# A designed minibinder against a TrmB-family transcriptional regulator

## The target and its site

The target is a sugar-specific transcriptional regulator, TrmB, from Planctomycetaceae; the sequence used may be only one domain of it. TrmB-family regulators typically bind DNA through a winged helix-turn-helix domain.

Target sequence: MKKSAKATKKKPVVVSHSEGANKQVLTKSLKSTSTKESSRPLEHARWTFLTNHAHVLIVLHENSQMVLREVAVAVGITERAVQRIVQDLEEGGFIKRVKVGRKNQYTVIEDKSLRHPIEAHRQIGDLLSLISEK

The binder is a 73-residue helical minibinder, which began as follows.

Starting binder sequence: GKLSYRDLRELGKRFAAAGNPDDYEDFEDLMDLIESGKMSRREARREVEEYEALNTPEHQMAARLLRELIRSQ

In silico complex, binder last:
């Protein structure tokens, strides 16, 4: 197999925010810096309200035959992390995986309760209805 | 060698702050596989390329640490 020197695949979604060397003293010409940065949102939160378990669940619900490499790209984590998350979800009874031809098909179990005591009165289907476009 | 404890603790904090403890767990698994010799140098480099492609500060830091680890084996 050919070595995957996919250097040309380094055109990611432009998600990286220059977190800025804004602690550089004023002598670094704040005008120049602020002029460029003022044309973009100044603050980008890195944390999210939902865990990656939820993200994987949502993606698989929307695309039931997605290969896990594609799930990894969509979620923004490594494929091996997706594999572990899928295992967690299967063991917890939140998804089922079956082979359909040469692909896996994932089914989300919507009538299971969410796991944290704060959210356990709601079901997976409630979470999906909030976020999913289906 | 081994990677410094200080670097590992800092990396873990960065992944947690980014809402991605899952890839810190993956990093730890990779580190163990590389240190034990259960993963070839070629395989390890391919995994590092995935980290680099994700292109976040924490993945870039992880990739640098993994490359350092590979060199030290």

The site on the target combined loops and helices. One loop stretch ran from Arg46 and Trp47 through Thr48 to Thr51, next to the helical residues Asn52 and His53. A second loop, Gly76 to Thr78, led into a helix carrying Glu79, Arg80, Ala81, Arg84 and Ile85. The surface was therefore rich in positive charge, with an uncharged patch at Gly76, Ile77 and Thr78.

The starting binder met it with acids. On its helix 2, Asp22 reached target Asn52, Asp23 reached Thr78, and Glu25, Asp26 and Asp29 faced Arg80 and Arg84. Glu47 and Glu50 on helix 3 paired with Arg80 and Arg69, Leu54 sat against the Gly76–Thr78 loop, and Glu58 on helix 4 paired with Arg46.

Everything here is computed, not measured: the structures are predictions, and the binding outcomes derive from how their interfaces scored.

## The acidic helices and the target's arginines

Trial 1 changed aspartate 23 to tyrosine and glutamate 25 to tryptophan, both on helix 2. Asp23 touched target Ile77 and Thr78 and hydrogen-bonded to Thr78; Glu25 formed a salt bridge with Arg84. Computed binding went down sharply, and the starting design remained the incumbent. The model gave no reliable placement for the new side chains. Both replacements removed a negative charge, a likely handicap beside arginines.

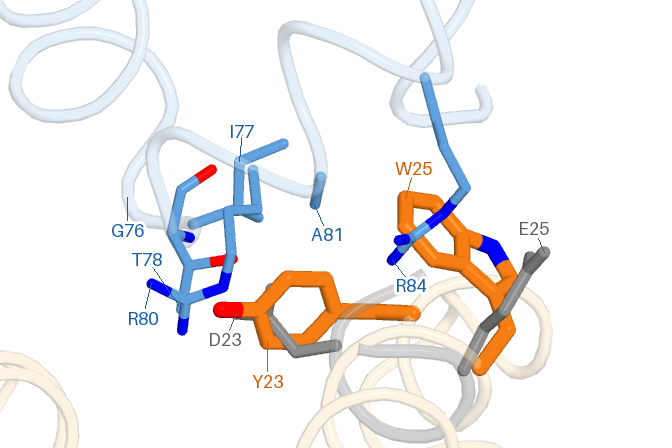
Close-up of aspartate 23 to tyrosine and glutamate 25 to tryptophan near target Gly76, Ile77, Thr78, Arg80, Ala81 and Arg84, with old side chains gray, new ones orange and target residues blue. These views use one predicted model apiece and draw its polar contacts as dashes; a bond that most other predictions lack is treated as absent in the text.

Trial 2 paired glutamate 50 to aspartate on helix 3 with glutamate 58 to asparagine on helix 4. Glu50 had a salt bridge with target Arg69, contact with Thr78 and a hydrogen bond to the backbone of Glu79; Glu58 had a salt bridge with Arg46. Computed binding went down, though less steeply than before, and the incumbent stayed. No trustworthy new contacts emerged. Asparagine's missing charge may have mattered at Arg46, but the two effects cannot be separated.

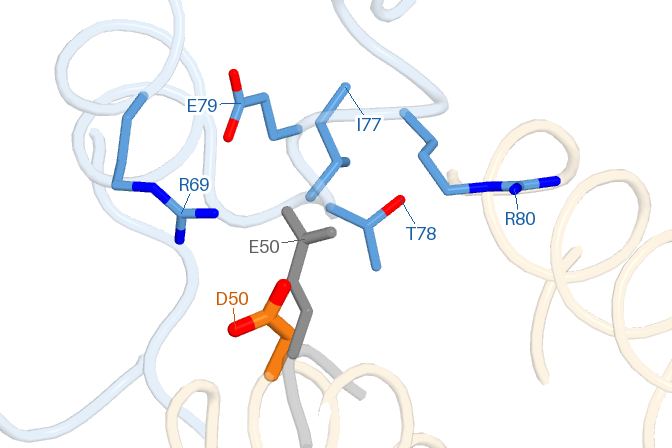
Close-up of glutamate 50 to aspartate near target Arg69, Ile77, Thr78, Glu79 and Arg80.

Trial 3 combined glutamate 25 to leucine, aspartate 26 to asparagine and leucine 69 to alanine. Glu25 paired with target Arg84, and Asp26 with both Arg80 and Arg84, while Leu69 on helix 4 had no lasting target contact. The result was a large drop in computed binding, so nothing was carried forward. The new arrangement could not be read with confidence. Losing two acids opposite two arginines is a plausible cause.

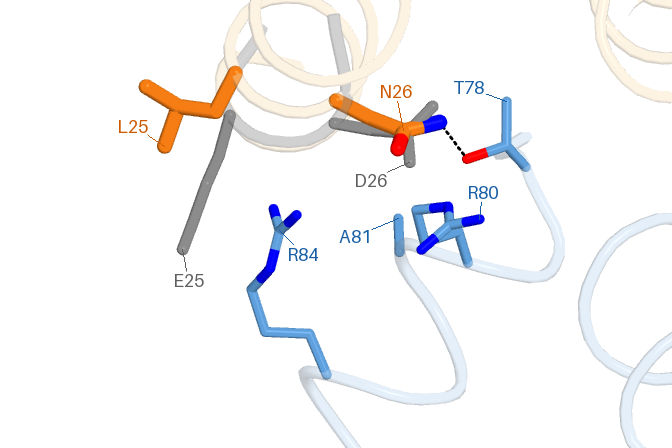
Close-up of aspartate 26 to asparagine and glutamate 25 to leucine near target Thr78, Arg80, Ala81 and Arg84.

Trial 4 made three replacements: alanine 18 to serine on helix 1, glutamate 49 to glycine on helix 3, and glutamate 58 to aspartate on helix 4. Ala18 lightly brushed target Arg46 and Trp47, Glu49 touched nothing consistently, and Glu58 held its salt bridge with Arg46. Computed binding again fell a long way, and the incumbent was kept. The variant's contacts were too uncertain to interpret. Aspartate keeps the charge but is shorter, which may have weakened the reach to Arg46.

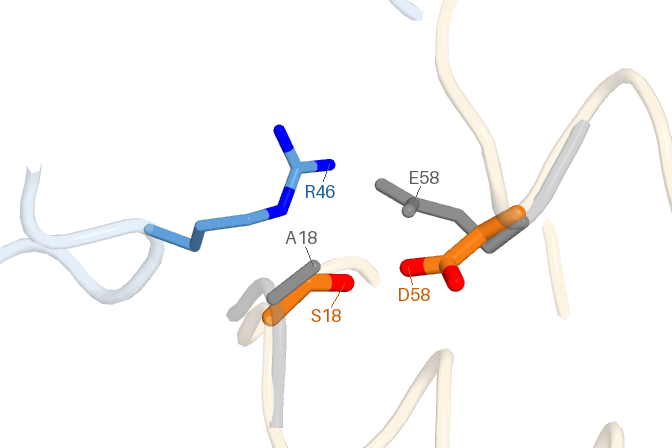
Close-up of alanine 18 to serine and glutamate 58 to aspartate near target Arg46, with the variant laid onto the earlier design's pose.

## The Gly76–Thr78 loop and its surroundings

Trial 5 changed lysine 13 to arginine on helix 1 and leucine 54 to phenylalanine in a binder loop. Lys13 had no steady target contact; Leu54 lay against target Gly76, Ile77 and Thr78. Computed binding went up, and both replacements entered the incumbent. Phe54 kept those neighbors and added Arg40, while Arg13 still touched nothing steadily. The pose shifted: Asp26 gained a hydrogen bond to Thr78, and Asn20 lost one to Asn52. Phenylalanine's larger nonpolar surface probably helped.

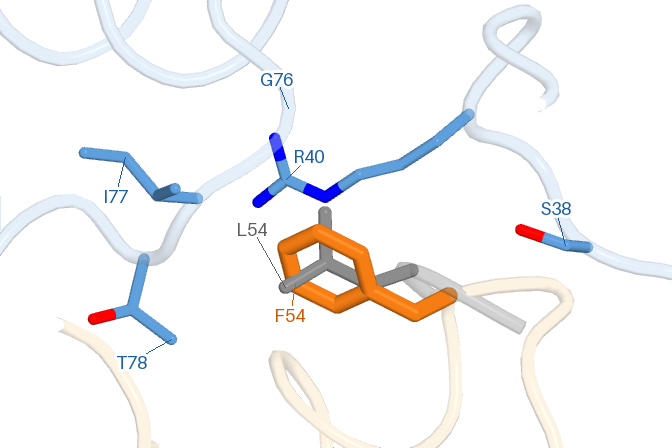
Close-up of leucine 54 to phenylalanine near target Ser38, Arg40, Gly76, Ile77 and Thr78, with the old binder laid onto the new pose.

Trial 6 took aspartate 22 to glutamate, aspartate 23 to threonine and glutamine 60 to asparagine. Asp22 hydrogen-bonded to target Asn52 and touched Ile85; Asp23 contacted Ile77 and Thr78, with hydrogen bonds to Thr78; Gln60 was idle. Computed binding dropped heavily, and the incumbent stood. Glu22 retained its partners, but Thr23 kept only a hydrogen bond to the Thr78 backbone. That thinner contact at position 23 may have contributed, although several neighboring contacts also changed as the pose shifted.

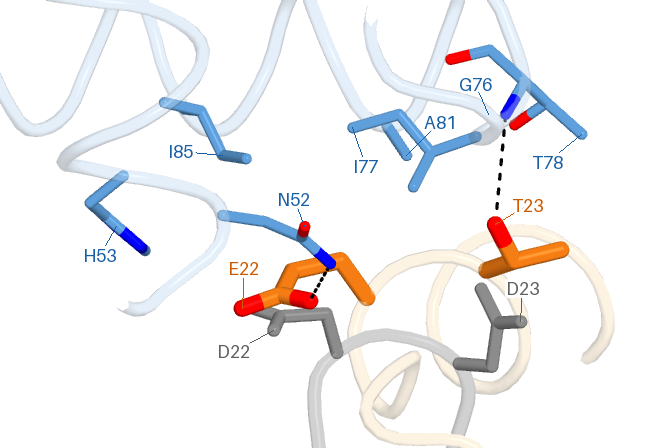
Close-up of aspartate 22 to glutamate and aspartate 23 to threonine near target Asn52, His53, Gly76, Ile77, Thr78, Ala81 and Ile85.

Trial 7 introduced asparagine 20 to phenylalanine, in the loop before helix 2, and tyrosine 51 to valine on helix 3. Asn20 made slight contact with target Asn52, Gly76 and Ile77, and Tyr51 rested against Thr78. The variant's computed binding was far below the incumbent's, which was retained. Its interface was not confidently resolved. Valine offers less surface than tyrosine for Thr78, one possible factor among the two changes.

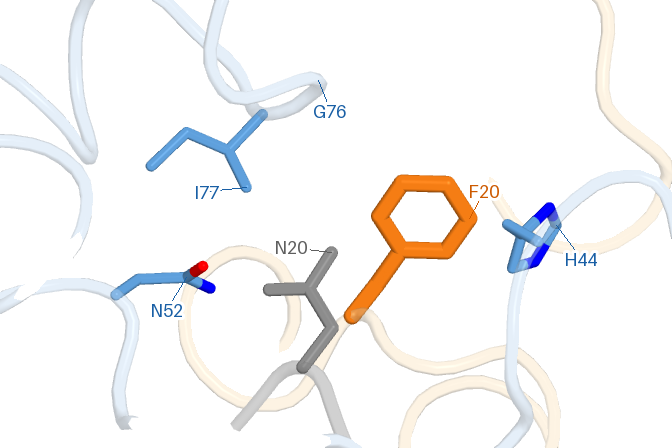
Close-up of asparagine 20 to phenylalanine near target His44, Asn52, Gly76 and Ile77.

## The Arg46–Trp47 edge

Trial 8 replaced glycine 19 with histidine in the binder's first loop and alanine 53 with serine at helix 3. Gly19 shared a backbone-to-backbone hydrogen bond with target Arg46; Ala53 only grazed Ser38 and Arg40. Computed binding rose, making this variant the incumbent. His19 now lay against Arg46 and Trp47, while Ser53 had no steady contact and the pose shifted. An aromatic side chain where glycine had none is a reasonable explanation.

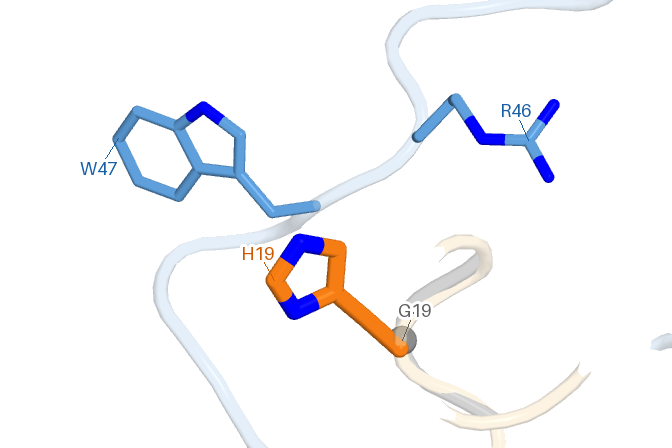
Close-up of glycine 19 to histidine near target Arg46 and Trp47, with the old binder laid onto the new pose.

## Helix 2 across Arg80

Trial 9 changed aspartate 26 to glutamate, leucine 33 to glutamine and glutamate 47 to glutamine. Asp26 hydrogen-bonded to target Thr78 and formed a salt bridge with Arg80; Leu33 touched Arg80 lightly, and Glu47 more firmly. Computed binding plunged, leaving the incumbent unchanged. Glu26 kept the salt bridge and added contact with Ala81 but lost the Thr78 hydrogen bond. Gln33 and Gln47 still met Arg80, and elsewhere Glu25 and Asp29 lost contact with Arg84. These modest changes do not account for so large a fall.

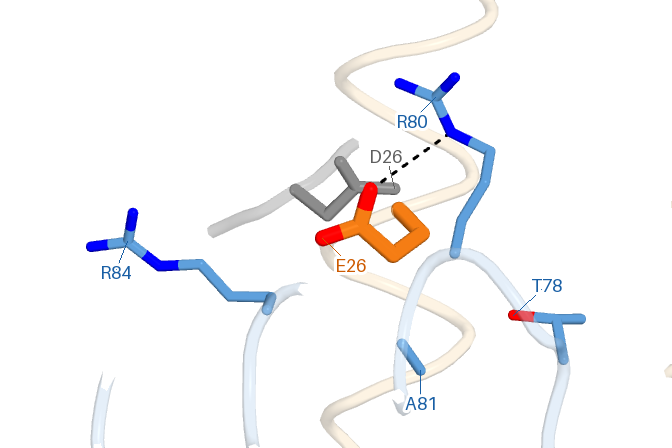
Close-up of aspartate 26 to glutamate near target Thr78, Arg80, Ala81 and Arg84.

Trial 10 joined alanine 17 to glutamate on helix 1 with aspartate 23 to tyrosine on helix 2. Ala17 made only faint contact with target Arg46; Asp23 still held Ile77 and Thr78. Computed binding sank far below the incumbent, which stayed in place. The binder adopted a different pose, in which Glu17 formed a salt bridge with target Arg102 and a backbone hydrogen bond to Lys99. Tyr23 had only a slight touch on Gln83. The new acid may have favored these other basic residues over the original site.

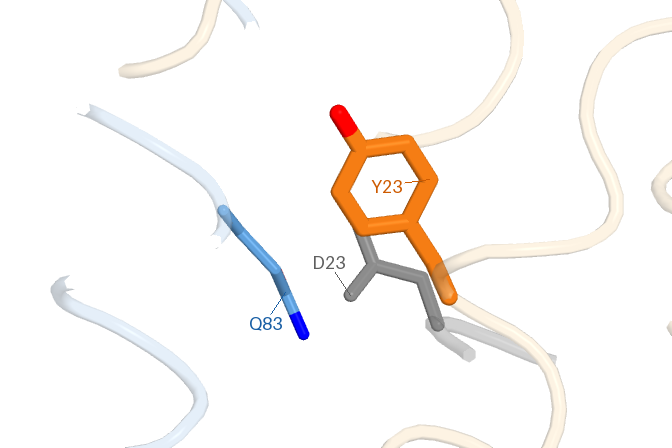
Close-up of aspartate 23 to tyrosine near target Gln83, with the old binder laid onto the new pose.

Trial 11 put isoleucine in place of leucine 30 on helix 2 and returned phenylalanine 54 to leucine. Leu30 rested on target Arg80, and Phe54 on Gly76, Ile77 and Thr78. Computed binding took a large step down, and the incumbent kept both original residues. Ile30 had weaker contact with Arg80, and Leu54 met the same loop residues within a different overall pose. Less nonpolar surface at position 54 may have contributed, but the pair was not separated.

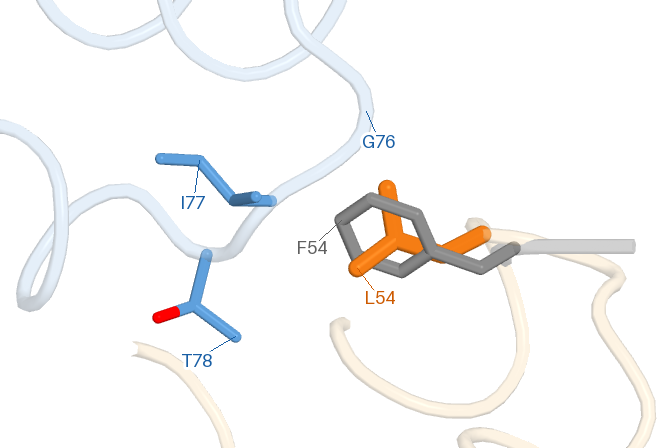
Close-up of phenylalanine 54 to leucine near target Gly76, Ile77 and Thr78, with the old binder laid onto the new pose.

Trial 12 replaced tyrosine 24 with alanine, aspartate 26 with glutamine and asparagine 55 with aspartate. Tyr24 and Asn55 had no steady target contact; Asp26 had its salt bridge with Arg80 and hydrogen bond to Thr78. Computed binding improved, and all three replacements were carried forward. Gln26 lay against Arg80 and Ala81. The listed contacts do not explain the gain: that salt bridge and hydrogen bond disappeared, as did Glu25 and Asp29's contacts with Arg84 and His19's with Arg46.

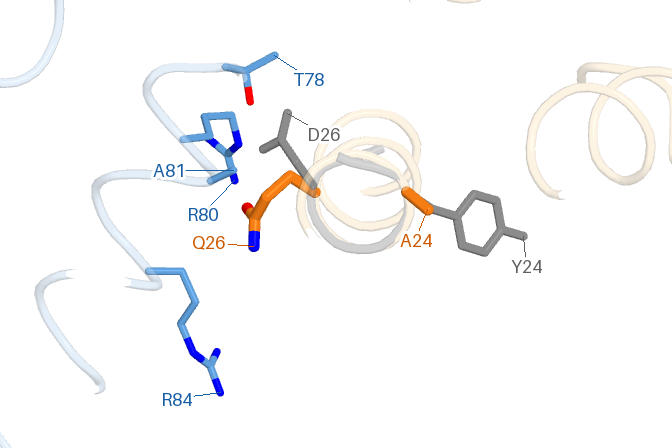
Close-up of aspartate 26 to glutamine and tyrosine 24 to alanine near target Thr78, Arg80, Ala81 and Arg84.

## Both loops and the helix between them

Trial 13 returned histidine 19 to glycine and changed glutamine 26 to methionine and glutamate 47 to glutamine. His19 contacted target Trp47 and Thr48, Gln26 met Arg80 and Ala81, and Glu47 met Arg80. Computed binding collapsed relative to the incumbent, which was retained. No dependable contacts could be assigned. Glycine gave up the side chain facing Trp47, and the other changes removed polarity or charge near Arg80; any of these could have mattered.

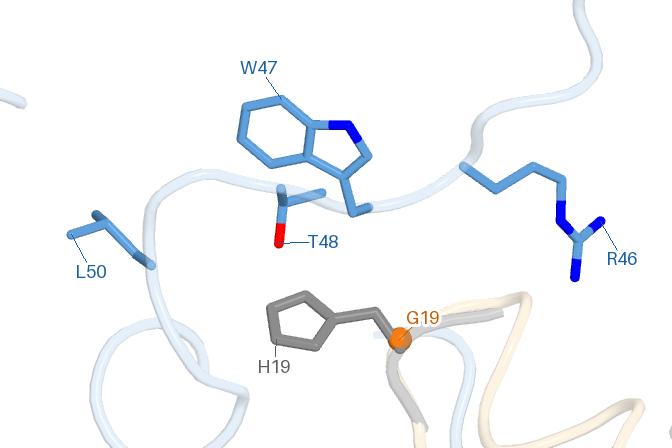
Close-up of histidine 19 to glycine near target Arg46, Trp47, Thr48 and Leu50, with the variant laid onto the earlier design's pose.

Trial 14 tested aspartate 22 to glutamine with tyrosine 51 to phenylalanine. Asp22 hydrogen-bonded to target Asn52 and touched Ile85, while Tyr51 sat against Thr78. Computed binding fell steeply, so the incumbent did not change. The interface could not be modelled with confidence. Phenylalanine preserves the ring but loses tyrosine's hydroxyl, and glutamine loses aspartate's charge; neither change can be singled out.

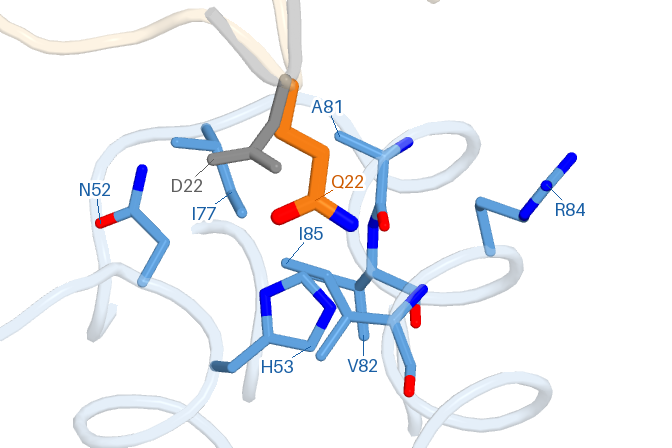
Close-up of aspartate 22 to glutamine near target Asn52, His53, Ile77, Ala81, Val82, Arg84 and Ile85, with the variant laid onto the earlier design's pose.

Trial 15 combined aspartate 22 to serine, leucine 30 to methionine and glutamate 58 to arginine. Asp22 held target Asn52 and Ile85, Leu30 then lacked steady contact, and Glu58 paired with Arg46. The outcome was a severe loss of computed binding; the incumbent survived. In a different pose, Ser22 touched Thr51 and Asn52 and hydrogen-bonded to the Asn52 backbone. Met30 made no steady contact, and Arg58 only grazed Gly76. Putting a positive charge where Glu58 had met Arg46 was probably unfavorable.

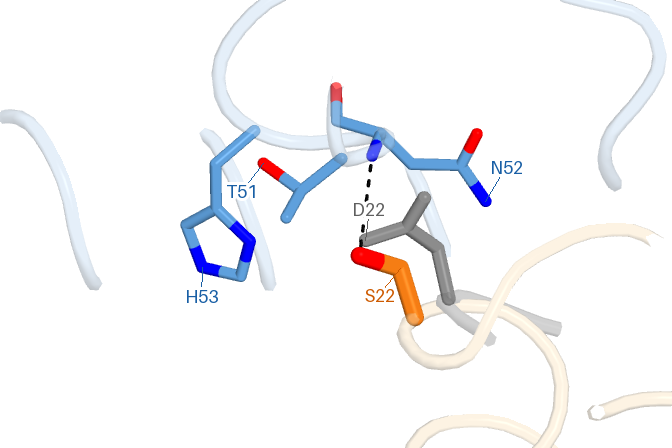
Close-up of aspartate 22 to serine near target Thr51, Asn52 and His53, with the old binder laid onto the new pose.

Trial 16 brought aspartate 22 to asparagine, leucine 33 to asparagine and glutamate 50 to arginine. Asp22 contacted target Asn52 and Ile85, and Leu33 skimmed Arg80. Glu50 touched Thr78 and Glu79 and hydrogen-bonded to the Glu79 backbone, despite lying near that residue's like charge. Computed binding went down by a wide margin, and the incumbent was unchanged. The new contacts remained unclear. Arginine might have seemed a natural neighbor for Glu79, but the bundled changes leave its own effect unknown.

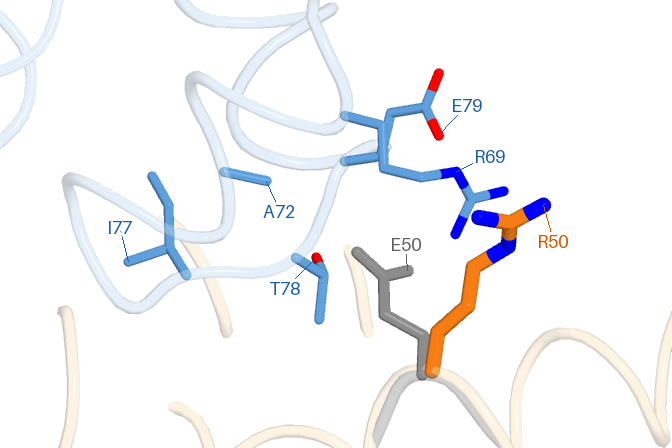
Close-up of glutamate 50 to arginine near target Arg69, Ala72, Ile77, Thr78 and Glu79, with the variant laid onto the earlier design's pose.

Trial 17 changed glutamine 26 to leucine, proline 57 to phenylalanine and glutamate 58 to serine. Gln26 lay against target Arg80 and Ala81, Pro57 had no steady contact, and Glu58 paired with Arg46. Computed binding was much reduced, and none of the replacements was kept. The model offered no secure view of the new interface. Serine cannot replace glutamate's charge opposite Arg46, a likely part of the loss.

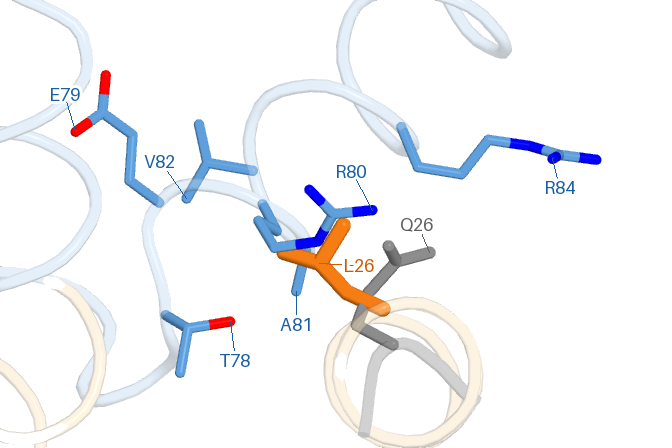
Close-up of glutamine 26 to leucine near target Thr78, Glu79, Arg80, Ala81, Val82 and Arg84, with the variant laid onto the earlier design's pose.

Trial 18 changed histidine 19 to leucine and glutamate 58 to tyrosine. His19 touched target Trp47 and Thr48, and Glu58 kept its salt bridge with Arg46. Computed binding dropped far below the incumbent, which again remained. Neither new side chain had a reliable placement. Both replacements reduced polarity or charge at this edge, which may be why they suited it poorly together.

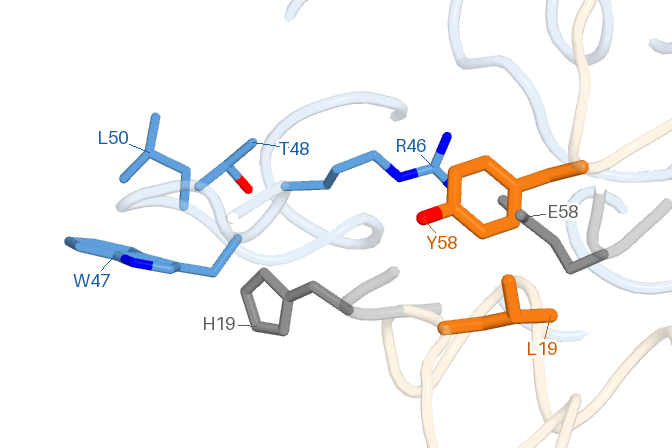
Close-up of histidine 19 to leucine and glutamate 58 to tyrosine near target Arg46, Trp47, Thr48 and Leu50, with the variant laid onto the earlier design's pose.

Trial 19 replaced histidine 19 with asparagine, aspartate 29 with glutamate and arginine 45 with leucine. His19 contacted target Trp47 and Thr48, Asp29 made slight contact with Arg80, and Arg45 on helix 3 had no steady partner. Computed binding climbed, and the variant became the incumbent. Asn19 kept Trp47 and gained hydrogen bonds to Thr48 and the Leu50 backbone, plus one from its own backbone to Asn52. Glu29 formed a salt bridge with Arg80, Leu30 regained contact there, and Leu45 stayed idle. The added polar and charged contacts plausibly helped, though their shares are unknown.

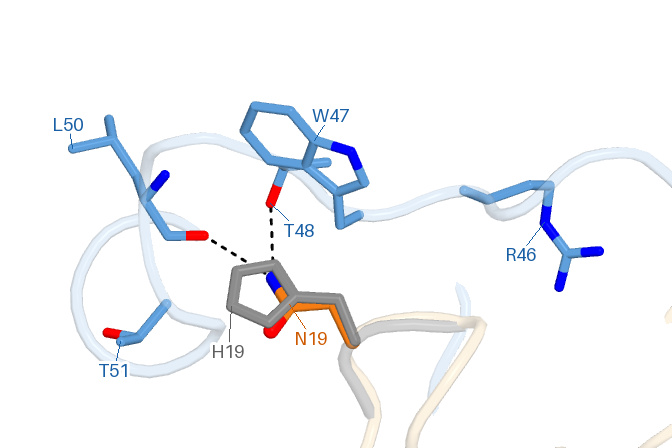
Close-up of histidine 19 to asparagine near target Arg46, Trp47, Thr48, Leu50 and Thr51, with the old binder laid onto the new pose.

## The final design

The variant from trial 19 was the overall best, with computed binding far above the starting design's and a confidently predicted interface.

Final binder sequence: GKLSYRDLRELGRRFAAANNPDDAEQFEELMDLIESGKMSRREALREVEEYESFDTPEHQMAARLLRELIRSQ

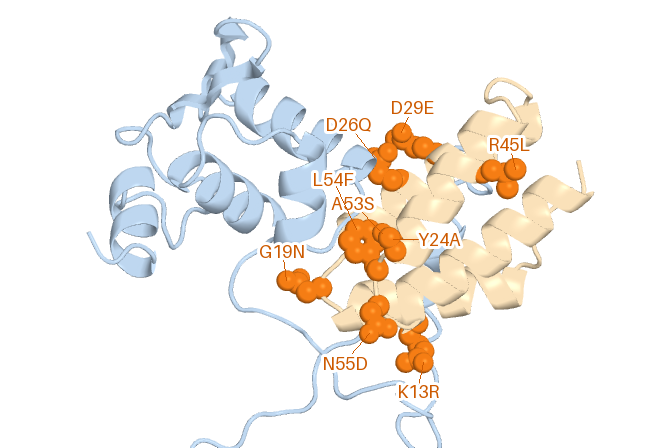
The whole final complex, with the target pale blue, the binder pale orange and side chains that differ from the start shown as orange spheres.

## What this target wants from a binder

The predictions favor a small polar side chain at binder position 19, where asparagine served Trp47, Thr48 and Leu50. Histidine also did well there, while glycine and leucine appeared in losing combinations. At position 54, they favor phenylalanine against the Gly76–Thr78 loop.

Helix 2 is best supported with aspartate at 22 for Asn52 and at 23 for Thr78. Every variant altering either one lost ground, though always alongside other changes. Facing Arg80, the predictions favor glutamine at 26, glutamate at 29 and leucine at 30. More charge is not automatically better: glutamine succeeded at 26 in a trial where a salt bridge was lost.

On helix 3, the safest reading is to keep Glu47, Glu50 and Tyr51, which serve Arg80, Glu79 and Thr78. On helix 4, glutamate at 58 suits Arg46; shorter, neutral and positive substitutes all appeared in weaker variants.

What to avoid, on this evidence, is bulky aromatics at 23, greasy side chains at 26, and loss of the acid at 58. Most of these warnings come from bundled replacements, so they are leads to test one at a time, and actual binding remains unknown.